Scientist: The target is the actinobacterial-type integration host factor from Corynebacterium: MALPTLTPGQRKAALDAAHATRTARAQIKRNLKAGTLDPAQVLCSRGDKNIGGITVVQFIAALPRYGRARAKNICTELGIDPGKHLRALGDIQAFRLAHRITPTNKEN

The starting binder is a nanobody: QVQLVESGGALVQPGGSLRLSCAASGFNASSGFNRWYRQAPGKEREWVAGMAHKFGLTSYEDSVKGRFTISRDDARNTVYLQMNSLKPEDTAVYYCNVGRGTEYWGQGTQVTVSS

Here is the predicted structure of the unmutated complex.
């Protein structure tokens, strides 16, 4: 056997950790959709384990009035792989993305 | 040539304070996102704090929020991490990451919080 079988306790711990991650990311996306979380703030925090695992396309598509098709188009415009995780964005890419999706003179 | 030099790490008692510095050369660190990471023995490197200077934004990992403050001195092209109310779990090598992305790291500075 190449890999050990998880104990019931190890299996439960792994499931709990996966659930916590999904819950945290869902809340981030919900706040982005509601307009109560600044997307530039999210990019500033892209080193966070929960935030950093979100893909660029998932992040953009969570914003108000953005769909997955529009998110992919923005990725193409900026030369960003839509499947790239936020933590992997270079500072220039993150800066350009923040400017593209953040209204300069408007808040919600 | 981009260079990042972290300094200020020391041995301190629990409850103590330190200020870490990240001196950048070869680029202007204020033009992007500035970040601090730490790596404890046997653990993955984890994000601690971030700053988007041009957007006026700072952010912190939950366990350090209220205790750590990221800041910047534009004249010295230097980013700081003020660490207060230090705990043994803050023991780690601290790294700054500034400018061009996650691949540009300094050498790190050791912070040890122990009685």
């Amino acid at each position: 056997m190449a890999l050990p079988t998880l104990t019931p306790g190890q299996r439960k711990a792994a499931l709990d950790a996966a659930h916590a991650t999904r819950t945290a990311r869902a809340q981030i996306k919900r706040n982005l959709k509601a307009g109560t979380l600044d997307p530039a703030q999210v990019l500033c925090s892209r080193g966070d384990k929960n935030i950093g695992g979100i893909t660029v396309v998932q992040f953009i598509a969570a914003l108000p009035r953005y769909g997955r098709a529009r998110a992919k188009n923005i990725c193409t415009e900026l030369g960003i792989d839509p499947g790239k995780h936020l933590r992997a964005l270079g500072d220039i890419q993150a800066f350009r993305l923040a400017h593209r999706i953040t209204p300069t003179n408007k808040e919600n | 040539q981009v260079q990042l030099v972290e300094s200020g790490g020391a041995l301190v008692q629990p409850g103590g304070s330190l200020r870490l510095s990240c001196a950048a050369s070869g680029f202007n660190a204020s033009s992007g996102f500035n970040r601090w990471y730490r790596q404890a023995p046997g653990k993955e490197r984890e994000w601690v704090a971030g700053m988007a200077h041009k957007f006026g934004l700072t952010s912190y990992e939950d366990s350090v929020k209220g205790r750590f403050t990221i800041s910047r001195d534009d004249a010295r092209n230097t980013v700081y991490l003020q660490m207060n109310s230090l705990k043994p779990e803050d023991t780690a090598v601290y790294y700054c990451n500034v400018g061009r992305g996650t691949e540009y790291w300094g050498q790190g500075t050791q912070v040890t919080v122990s009685s």

Where do they meet?

Colleague: On a mostly helical patch. Target A40, L43, C44, A94, F95 and A98 offer a nonpolar surface, with Q41, S45, D91 and loop residues R46 to D48 nearby. The nanobody, numbered sequentially like the target, binds mainly through CDR1 and CDR2, helped by G99 in CDR3 and framework W47. All the structures here are computed, and every verdict on binding is a prediction rather than a measurement.

Scientist: Taking the starting nanobody as our working design, does R35Y make the association less stable?

Colleague: Yes, it is predicted to be less stable. Binder R35, in CDR1, forms a salt bridge with target D91, though it also lies near the positive target R46. The mutant has no reliable pose, so I can only infer that losing the salt bridge outweighs any relief from repulsion.

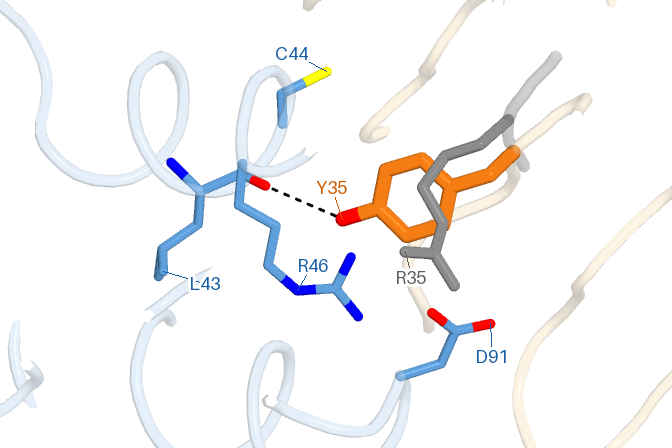
R35Y near target R46 and D91, with the old side chain gray, the new one orange and target residues blue. Each close-up shows one of several predicted models, with close polar atoms joined by dashes; the text counts only contacts that most of the models share.

Scientist: Which binds more tightly, the F33V mutant or the working design?

Colleague: The working design, as modelled. Binder F33, also in CDR1, rests against target L43, C44, D91, A94 and F95. Valine is probably too short to span that surface, although the mutant's placement is too uncertain to read contacts from.

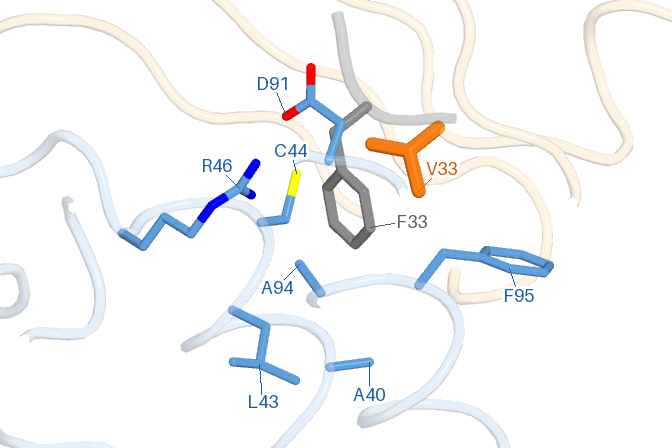
F33V with target L43, C44, D91, A94 and F95.

Scientist: Is binding better after L57V, or not?

Colleague: Far better, by prediction. In CDR2, the leucine lies against target A40 and Q41. Valine keeps both and adds C44, so its compact, branched shape seems to seat more snugly on this helix. L57V joins the working design.

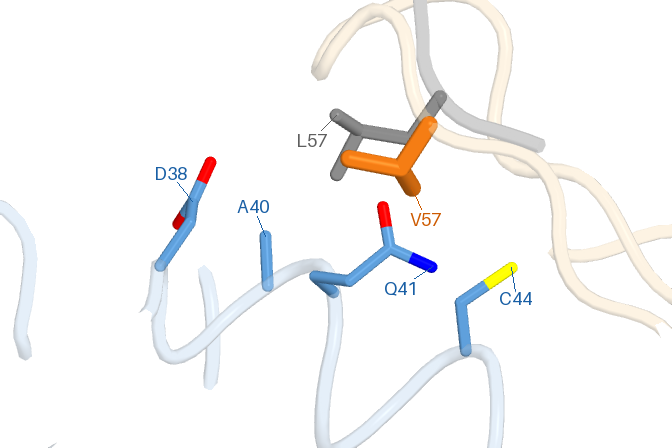
L57V with target A40, Q41 and C44.

Scientist: How would you characterise the impact of G99N on the bound state?

Colleague: It is predicted to be stabilised. In the working design, binder G99 only grazes target D91 and I92. Asparagine nestles against target G90 and hydrogen-bonds to D91 through its backbone, including a backbone-to-backbone bond. The side chain may help hold CDR3 where those bonds can form. G99N is carried forward.

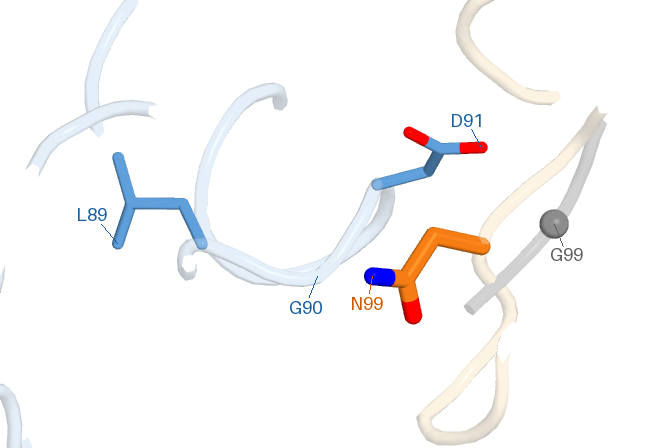
G99N with target L89, G90 and D91, the old binder overlaid on the new pose.

Scientist: Is the nanobody a worse binder after A52M?

Colleague: Yes, it is expected to bind worse. Binder A52, in CDR2, just brushes target C44. Methionine presses against it, and binder F33 gains contact with target R46. Those gains don't explain the decline, though the longer side chain may crowd the interface.

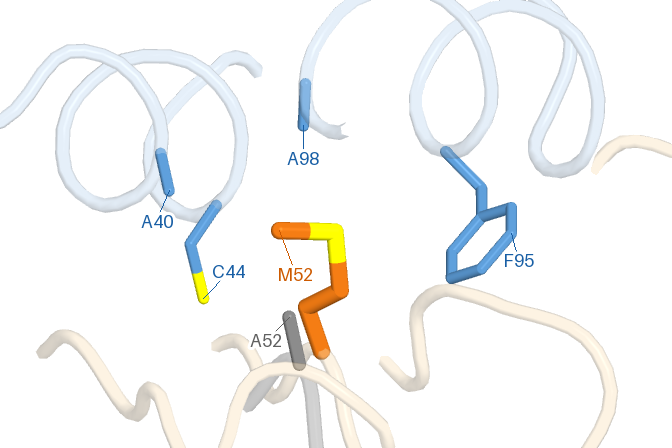
A52M with target A40, C44, F95 and A98.

Scientist: How does R35Y alter recognition now that V57 and N99 are present?

Colleague: Predicted recognition worsens greatly. Tyrosine hydrogen-bonds to target R46, but the salt bridge to target D91 is gone. The pose shifts, and binder S59 loses its hydrogen bond to the backbone of target C44. A neutral hydroxyl appears to be a poor exchange for the charge pair.

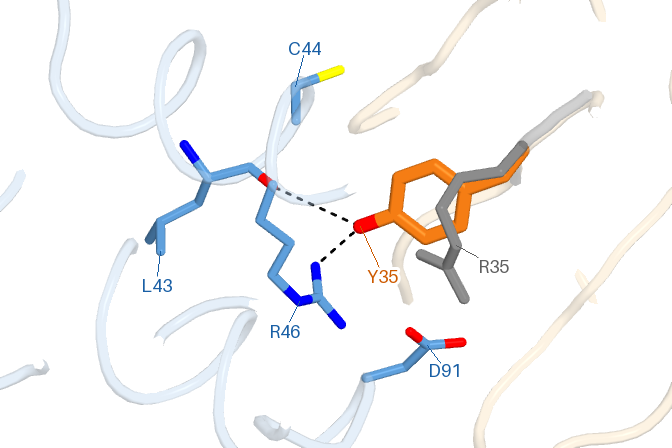
R35Y with target L43, C44, R46 and D91.

Scientist: Does M51A make the association less stable?

Colleague: Yes, the computed association weakens. Either residue at this CDR2 position makes only glancing contact with target C44, so the interface offers no explanation. Methionine might support the nanobody's own loop.

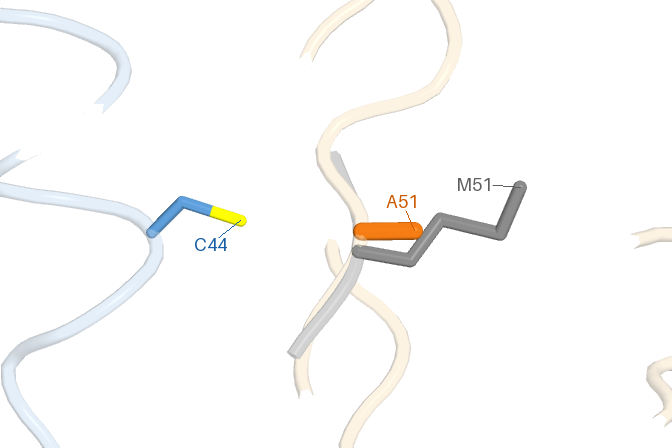
M51A beside target C44.

Scientist: Compare F33A with the working design: which binds more tightly?

Colleague: The working design, by a wide predicted margin. Alanine gives up the ring's packing on target L43, C44, A94 and F95 and hardly reaches D91. Binder V57 also loses target A40, suggesting that the ring helps seat other parts of the interface.

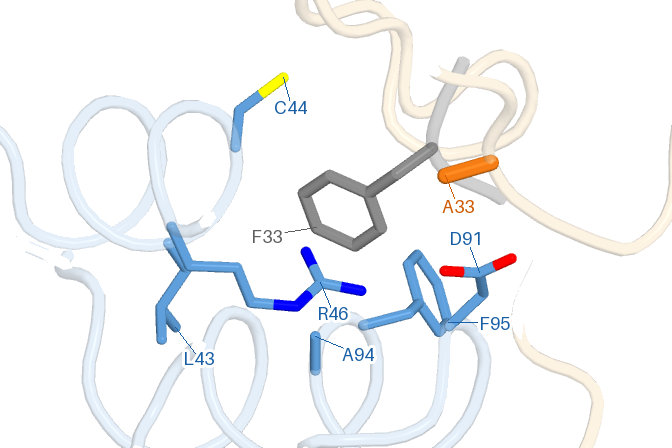
F33A with target L43, C44, D91, A94 and F95.

Scientist: Is binding better after K54R?

Colleague: Not better; it is predicted to be about the same. Both side chains at this CDR2 position lean on target F95, and each offers a long, flexible stem with a positive tip. The working design keeps lysine.

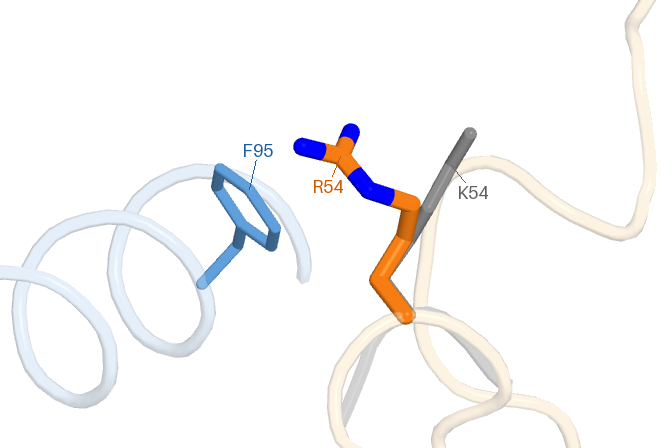
K54R beside target F95.

Scientist: What does T58Y do to the bound state?

Colleague: The modelled bound state is destabilised. Binder T58, in CDR2, hydrogen-bonds to target Q41 through its backbone, and tyrosine preserves that bond. The contacts leave the loss unexplained.

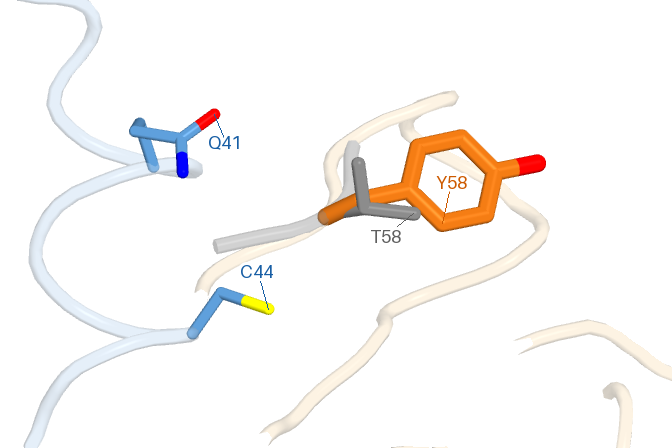
T58Y with target Q41 and C44.

Scientist: Is it a worse binder after T58I?

Colleague: Yes, it is predicted to bind worse. Again the backbone bond to target Q41 survives. Isoleucine branches like threonine, and tyrosine has a hydroxyl, yet neither replaces it. Perhaps the loop needs a side chain that is both small and polar.

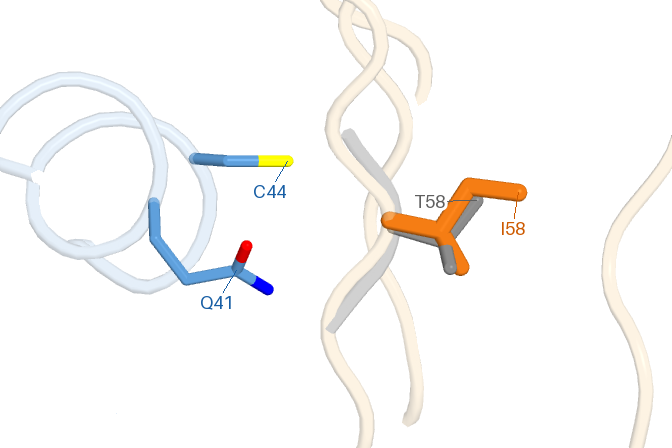
T58I with target Q41 and C44.

Scientist: How does F55L alter the way the binder recognises the target?

Colleague: Predicted recognition improves. In the working design, this CDR2 phenylalanine touches target A40, F95, A98 and H99. Leucine keeps only F95 and A98, and binder V57 loses target Q41. Shedding contacts doesn't account for a gain, but leucine may fit the remaining surface more comfortably. F55L enters the working design.

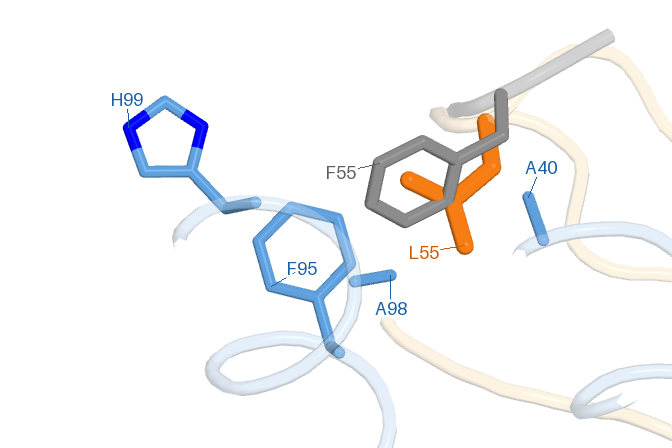
F55L with target A40, F95, A98 and H99.

Scientist: Does A29I make the association less stable?

Colleague: Yes, much less stable in the prediction. Neither residue at this CDR1 position contacts the target consistently, yet binder N99 loses a backbone hydrogen bond to target D91. The added bulk may disturb how the loops sit together.

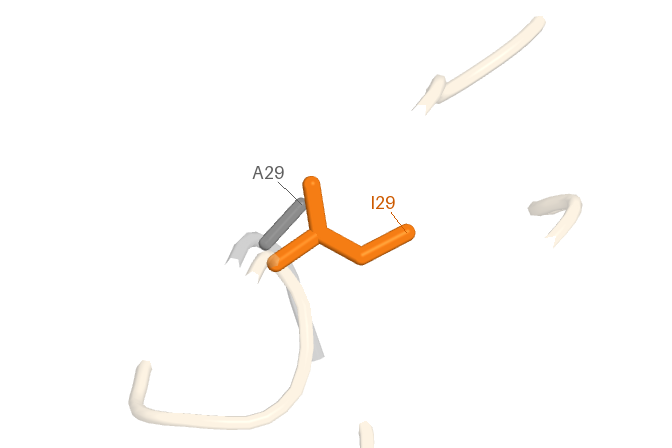
A29I with the old binder overlaid on the new pose and no target residue close enough to draw.

Scientist: With L55 in place, which binds more tightly, A52M or the working design?

Colleague: The working design is still predicted to. Where alanine skims target C44, methionine packs against both L43 and C44, and binder V57 regains target Q41. However, binder L55 loses target A98. Bulk here may displace its neighbours, which would fit the decline in both backgrounds.

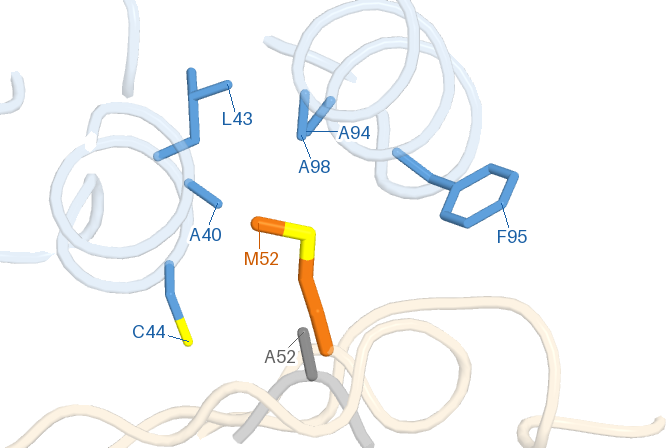
A52M with target L43, C44 and A98.

Scientist: Is binding better after F33M, or not?

Colleague: It is predicted to be far worse. Methionine retains target L43, C44 and A94 but misses D91 and F95. Binder Y37 picks up target G47 and binder V57 picks up Q41, while binder S59 loses its hydrogen bond to target C44 and its packing on C44 and S45. Taken with valine and alanine, this suggests the site needs a broad, flat ring as well as hydrophobicity.

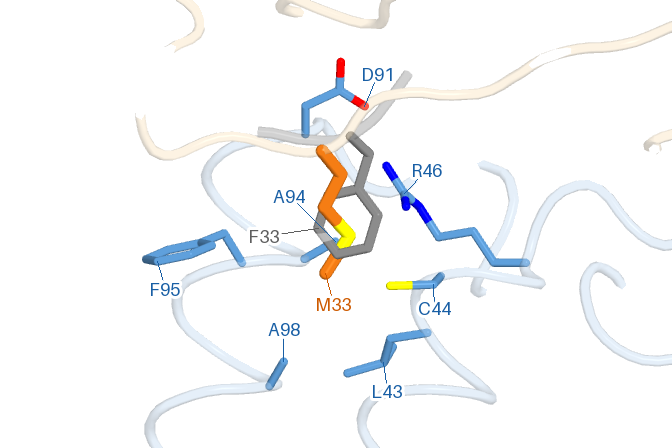
F33M with target L43, C44, D91, A94 and F95.

Scientist: How would you describe the impact of G32T on the bound state?

Colleague: The computed bound state is essentially unaltered. This CDR1 glycine has no lasting target contact, whereas threonine hydrogen-bonds to target D91. That bond may merely replace one with water. Glycine stays.

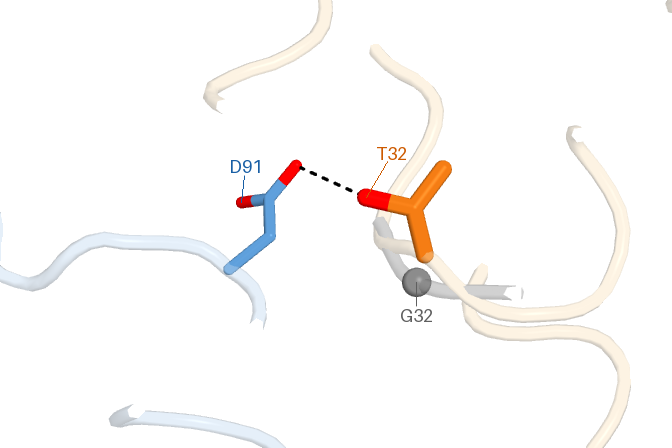
G32T beside target D91.

Scientist: Is it a worse binder after L55A?

Colleague: Yes, far worse by prediction. Leucine covers target F95 and A98, and the alanine mutant yields no dependable pose. Since leucine also outperforms phenylalanine, this spot seems to suit a medium-sized nonpolar side chain, with a lone methyl too little.

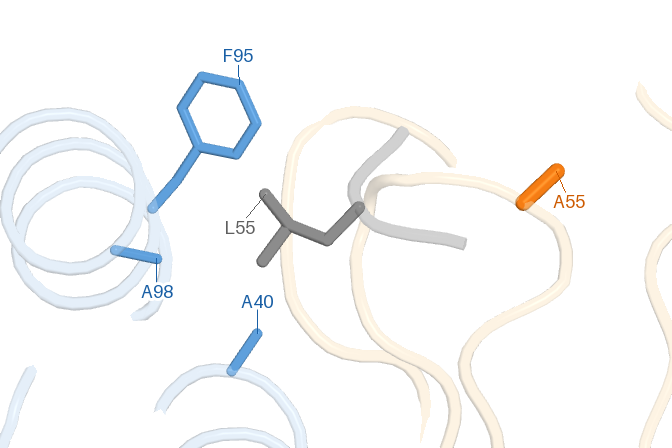
L55A with target A40, F95 and A98, the mutant overlaid on the earlier design's pose.

Scientist: Which design comes out best overall?

Colleague: L57V+G99N+F55L, which has a confidently modelled interface and is predicted to bind far better than the start. Its sequence is: QVQLVESGGALVQPGGSLRLSCAASGFNASSGFNRWYRQAPGKEREWVAGMAHKLGVTSYEDSVKGRFTISRDDARNTVYLQMNSLKPEDTAVYYCNVNRGTEYWGQGTQVTVSS

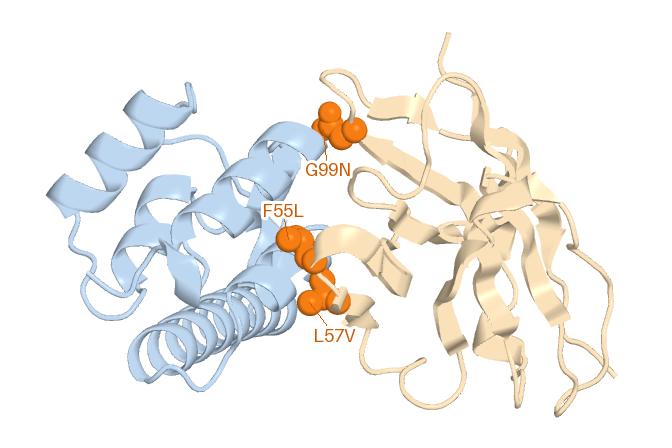
The final complex, with the target pale blue, the binder pale orange and side chains that differ from the start as orange spheres.

Scientist: So what does this target want from a binder?

Colleague: The predictions favor nonpolar side chains matched in size to the helical patch. That means the aromatic ring of binder F33 across target L43, C44, D91, A94 and F95, a medium-sized L55 on target F95 and A98, and a compact V57 on target A40 and C44. At binder position 54, lysine or arginine serves against target F95.

Among polar contacts, they favor engaging target D91 with both a positive charge from binder R35 and backbone bonds from binder N99. Binder T58 bonds through its backbone to target Q41, and binder S59 bonds to target C44 and S45. Binder W47 covers target S45, G47 and D48, though neither it nor S59 is tested by substitution.

They disfavor removing the ring at binder position 33, trading the charge at 35 for tyrosine, shrinking 51 or 55 to alanine, and adding bulk at 29, 52 or 58. An extra contact alone does not ensure better predicted binding, and even a residue away from the target can weaken it.